A helical minibinder against a Vibrio DUF2170 family protein

This site on a Vibrio DUF2170 family protein poses a mixed chemical problem. Its strands, helices and loops put nonpolar side chains beside polar and charged ones, so a binder has to shield the former from water without leaving the latter short of partners. All structures and outcomes here are computed predictions, and no binding has been measured.

Target sequence: MSLTEINAFLNQCEHDWSVETHGESLSITNADGLTAIMVKSDSQILIETLLFPVSTVIDQAEFDNAIMYEQKALPLSGVAKTVVDQQPYYCAFGALSSKSIYENIALEVEVLFQNVQTILHFSHDFLNVSSH

The 68-residue starting binder, our first baseline: SLDEELEDYFREEFGFSDDEIEEFRETFGDEVWDQLLRMIENPEEYELYFIQLMRSLVALFDYFQENQ

Mutations always belong to the binder, and the baseline is the best design so far.

1. Phe28Asn, Val32Gln and Tyr46Lys give a design predicted to bind more weakly. In the baseline, binder Phe28 and Val32, on helices 2 and 3, cover target Pro53, while Tyr46 on binder helix 4 hydrogen-bonds to target Asp85. The polar replacements may sacrifice this packing, but the complex cannot be placed reliably.

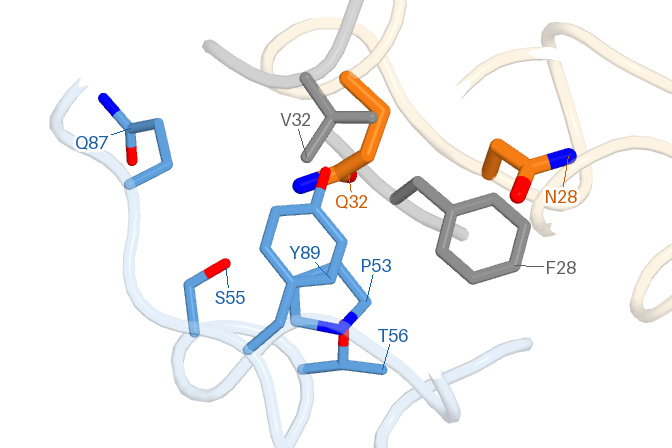
Val32Gln and Phe28Asn near target Pro53 and Thr56, with old side chains gray, new ones orange and target residues blue. Throughout, dashed lines are the polar contacts of just the one model drawn; the discussion ignores those that don't recur across predictions.

2. With Glu31Lys, Gln35Ser and Tyr46Ser, computed binding goes down. Binder Glu31 only grazes the target, but its helix 3 neighbor Gln35 hydrogen-bonds to target Tyr89 and the Val84 backbone. Serines are probably too short to replace Gln35 and Tyr46, although no dependable pose confirms this.

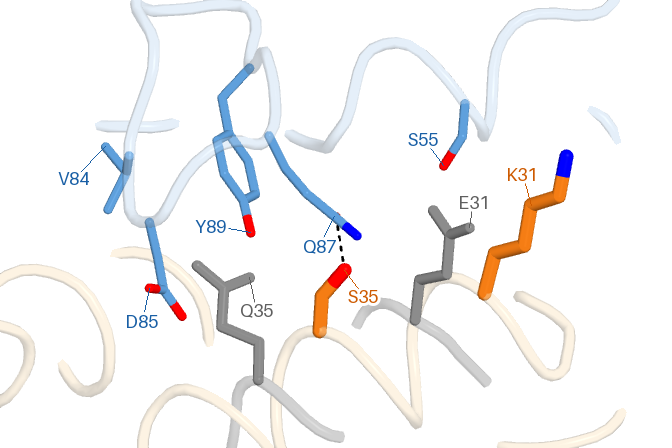
Gln35Ser and Glu31Lys beside target Val84, Gln87 and Tyr89.

3. Val32Ala, Arg38Glu and Gln52Val are together inferior by the score. Binder Arg38 forms a salt bridge with target Asp85, which glutamate could repel. The other mutations shorten side chains resting on target Pro53, Ile37 and Leu50. The new placement is uncertain, and any of the three could contribute.

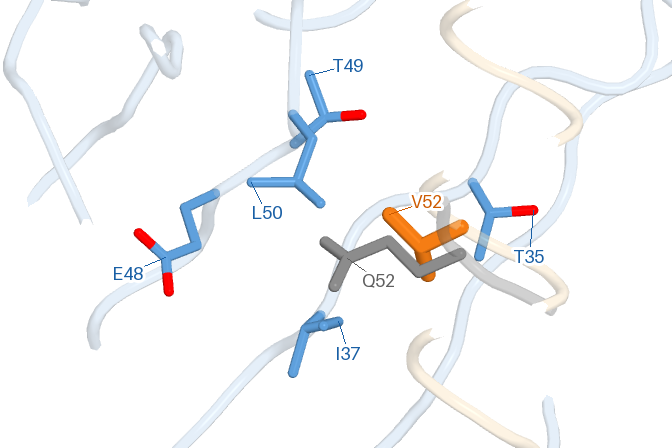
Gln52Val with target Thr35, Ile37 and Leu50.

4. Phe28Lys with Tyr63Phe is disfavored by the calculation. Lysine replaces a ring lying against target Pro53 and Thr56, while binder position 63, facing target Leu120 and His121, loses its hydroxyl. Without a trustworthy pose the cause stays open, and the starting design remains the baseline.

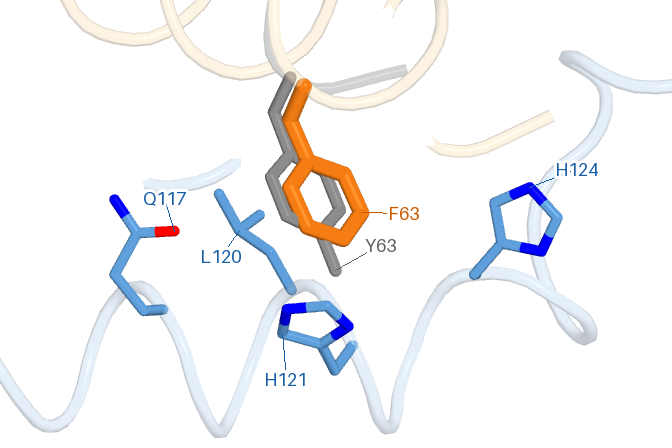
Tyr63Phe beside target Gln117, Leu120 and His121.

5. Met39Ser, Arg55Leu and Gln68Leu leave computed binding about level. Binder position 39 has little contact to lose, position 55 gives up a hydrogen bond to target Thr29, and the terminal residue moves from target His132 to His124. The whole pose shifts, perhaps balancing losses with gains. None is kept.

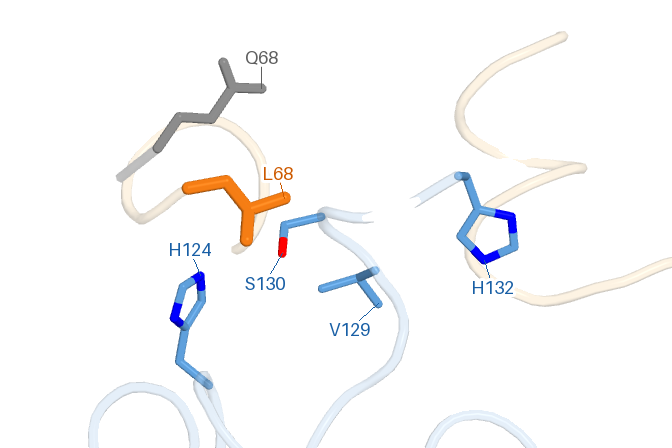
Gln68Leu near target His124 and His132.

6. Thr27His, Leu60Ile and Gln68Asn make no clear difference by the score. Binder position 27 still meets target Val129, and Asn68 only brushes the target's tail. Binder Ile60 retains target Leu120 while exchanging Phe52 for Leu51, suggesting that another aliphatic shape fits here. The baseline stands.

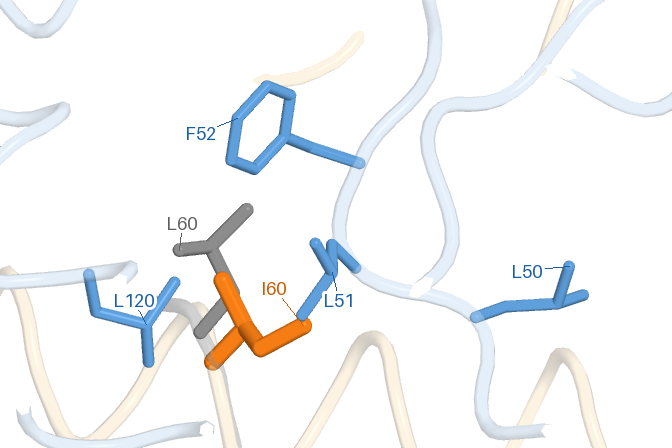
Leu60Ile among target Leu51, Phe52 and Leu120.

7. The design carrying Thr27Val, Arg38Ser and Phe64Trp is predicted to bind more tightly. Binder Val27 stays against target Val129, and binder Ser38 replaces the salt bridge to target Asp85 with a hydrogen bond. The tryptophan lies on target His124 and Val129 but leaves Leu127. Elsewhere, packing is gained on target Leu50, Val84 and Tyr89 and lost on Pro53 and Thr56. This redistribution may explain the gain, and all three mutations enter the baseline.

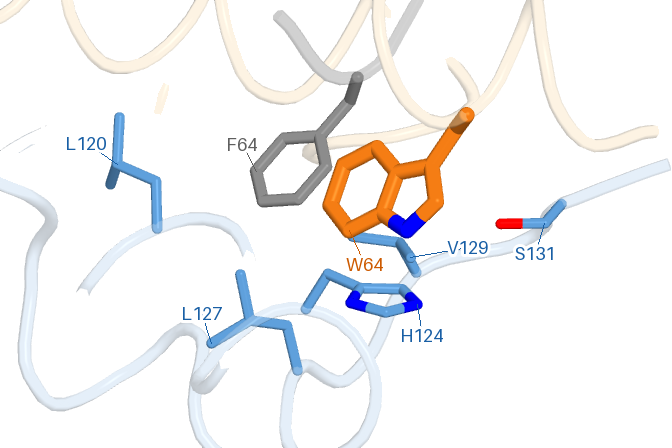
Phe64Trp with target His124, Leu127 and Val129.

8. Leu53Pro and Trp64Tyr send computed binding sharply down. The proline keeps target Tyr89 and adds Leu50, whereas the tyrosine trades target His124 and Val129 for Leu127. Binder Tyr46 also loses its hydrogen bond to target Asp85. Proline can strain a helix and tyrosine covers less surface than tryptophan, but this design cannot separate the two.

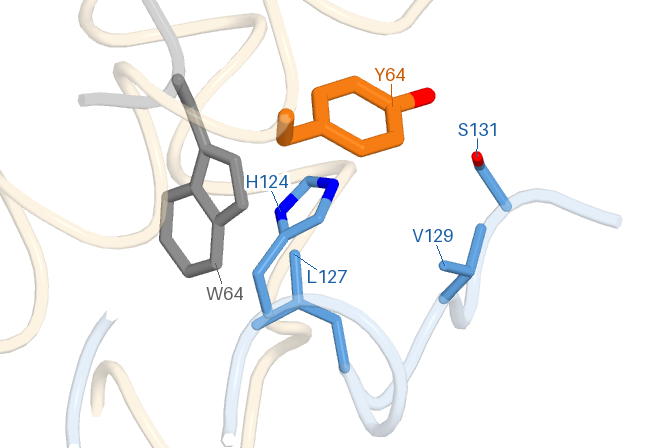
Trp64Tyr near target His124, Leu127 and Val129.

9. Ala59Ile alone is strongly favored by the calculation. The alanine, on helix 4, scarcely reaches target Leu120, whereas isoleucine packs against it. Binder Arg55 also moves its backbone hydrogen bond from target Gly33 to Asp32. The larger nonpolar side chain probably fills a gap beside the target helix, and it joins the baseline.

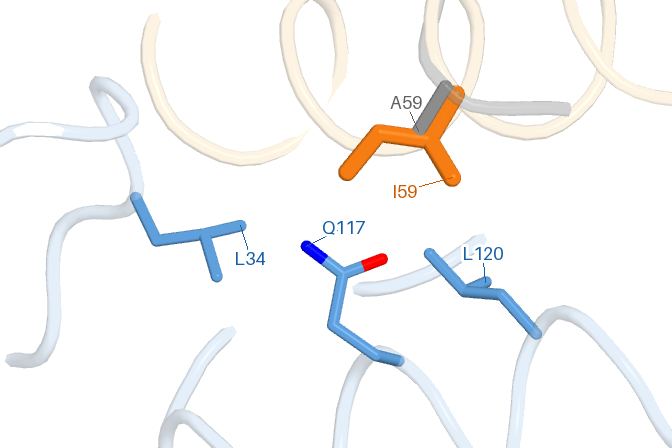
Ala59Ile with target Leu34, Gln117 and Leu120.

10. Glu26Ala, Leu53Ala and Leu60Phe produce a design far inferior by the score. Binder position 26 is peripheral, but Ala53 gives up leucine's packing on target Phe52 and Tyr89. Binder Phe60 keeps target Phe52 and Leu127 while losing Leu120 and His124. A cavity at one position and an ill-fitting ring at the other are both plausible causes.

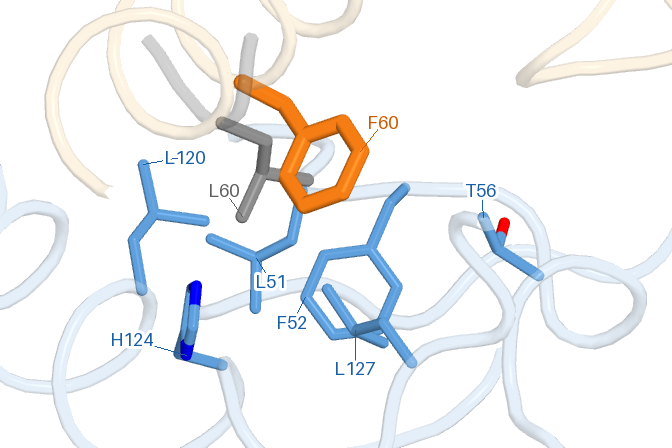
Leu60Phe among target Phe52, Leu120, His124 and Leu127.

11. With Gln35Thr, Leu53Lys and Tyr63Lys, the design is predicted to bind much more weakly. No reliable pose emerges. In the baseline arrangement, the lysines would bring charge against target Phe52, Tyr89 and Leu120, where shedding water is probably costly. Threonine may also be too short to preserve the hydrogen bond to target Tyr89.

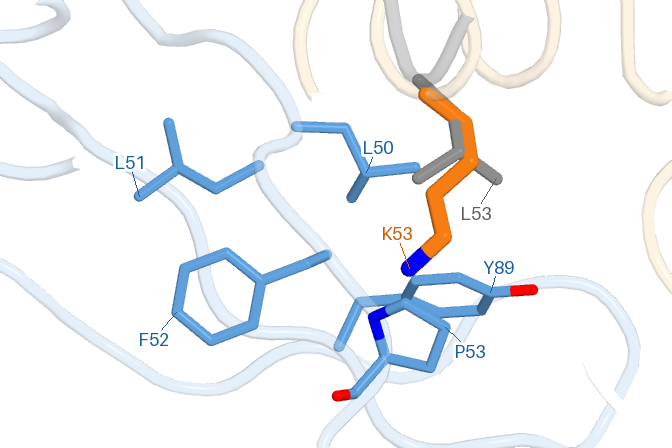
Leu53Lys, overlaid on the baseline pose, near target Phe52 and Tyr89.

12. Glu31Asp and Leu53Pro leave computed binding essentially unchanged, and neither is kept. Binder position 31 still skims target Ser55, and the proline rests on target Leu50 and Tyr89 in place of Phe52 and Tyr89. Its tolerance here points toward Trp64Tyr as the liability in design 8, although the baselines differ.

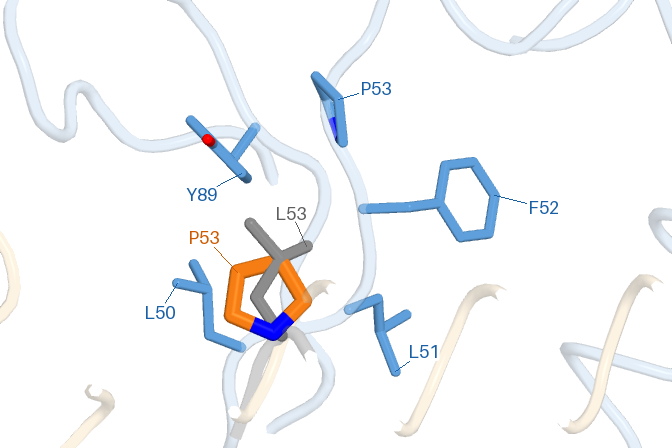
Leu53Pro beside target Leu50, Phe52 and Tyr89.

13. Leu53Met, Tyr63Arg and Trp64Lys are heavily disfavored by the calculation. Methionine retains target Tyr89 but swaps Phe52 for Pro53. Arginine hydrogen-bonds to target His121 yet loses the tyrosine's packing on Leu120 and His124. Lysine reaches target Val129, where this baseline's tryptophan makes little contact. Lost aromatic cover over the target helix may matter, but no mutation is isolated.

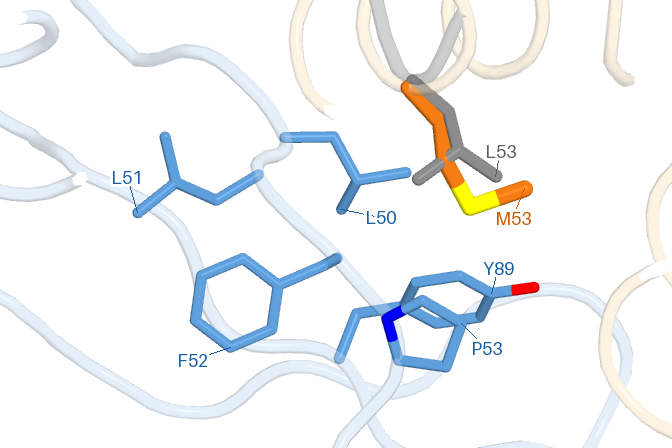
Leu53Met near target Phe52, Pro53 and Tyr89.

14. After Val27Ile, Ser56Lys and Leu57Ser, computed binding falls steeply. In the baseline, binder Val27 is marginal, binder Ser56 hydrogen-bonds to the target Leu50 backbone beside Leu51 and Leu120, and binder Leu57 contacts target Phe52. Lysine probably crowds that close approach while serine removes nonpolar surface, though the new pose is too uncertain to check.

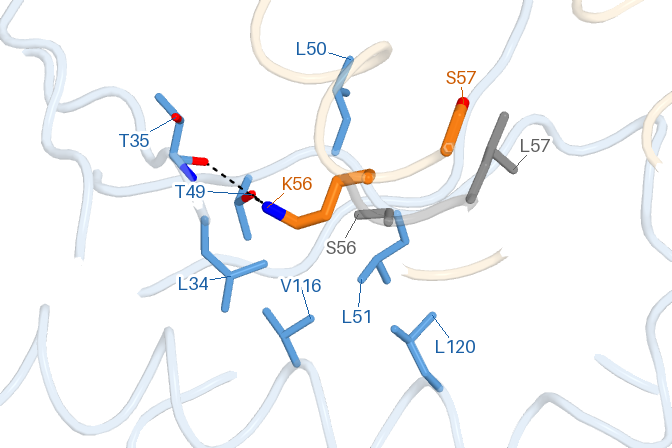
Ser56Lys and Leu57Ser with target Leu50, Leu51 and Leu120.

15. Ser38Asn with Leu48Ile is superior by the score, and both are carried forward. Asparagine maintains the hydrogen bond to target Asp85, and isoleucine the packing on target His22 and Ile37, so local contacts do not explain the gain. Farther away, binder Phe28 regains target Thr56 and binder Trp64 regains target Val129, which may help.

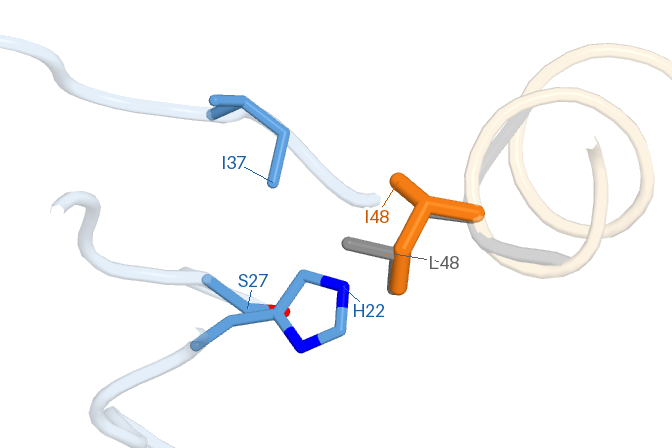
Leu48Ile beside target His22, Ser27 and Ile37.

16. Arg55Ser lowers computed binding and is not kept. The arginine hydrogen-bonds to the target Asp32 backbone and lies along Gly33 and Leu34. Serine bonds to the target Gly33 backbone instead and retains Leu34, while several distant contacts disappear. Arginine's longer reach seems useful in this pose, although design 5 loses it without net cost.

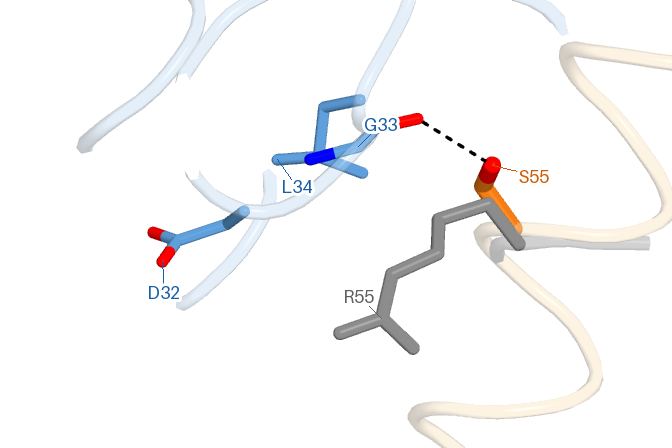
Arg55Ser with target Asp32, Gly33 and Leu34.

The best design overall is design 15, which differs from the start by Thr27Val, Arg38Asn, Leu48Ile, Ala59Ile and Phe64Trp. It is predicted to bind far more tightly than the starting binder, with a confidently modelled interface.

Final sequence: SLDEELEDYFREEFGFSDDEIEEFREVFGDEVWDQLLNMIENPEEYEIYFIQLMRSLVILFDYWQENQ

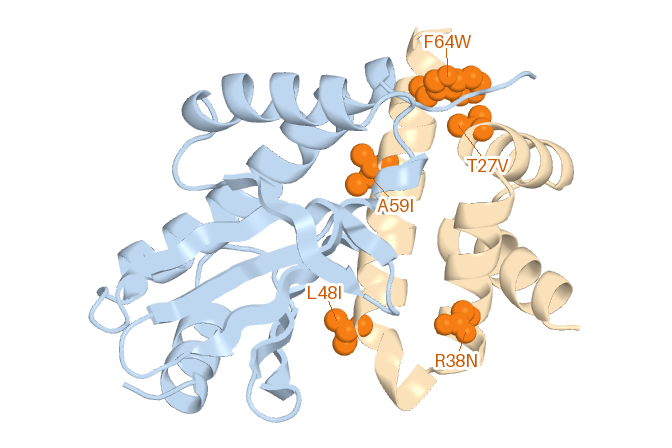
The final complex, with the target pale blue, the binder pale orange and side chains that differ from the start as orange spheres.

The predictions favor an interface carried by binder helix 4, with nonpolar side chains fitted around target Phe52 and Leu120. The clearest preference is isoleucine at binder position 59, followed by arginine over serine at 55. Combined mutations suggest keeping, on the binder, an aliphatic residue at 60, Tyr63 and Trp64 as aromatic cover, nonpolar packing at 48, 53 and 57, and a small hydrogen-bonding serine at 56. Around target Asp85 and Tyr89, the models favor hydrogen bonds from binder Gln35, Asn38 and Tyr46, with no salt bridge required. They argue against charge at binder positions 53, 56, 63 and 64, an acid facing target Asp85, and cutting the central leucines down to alanine or serine.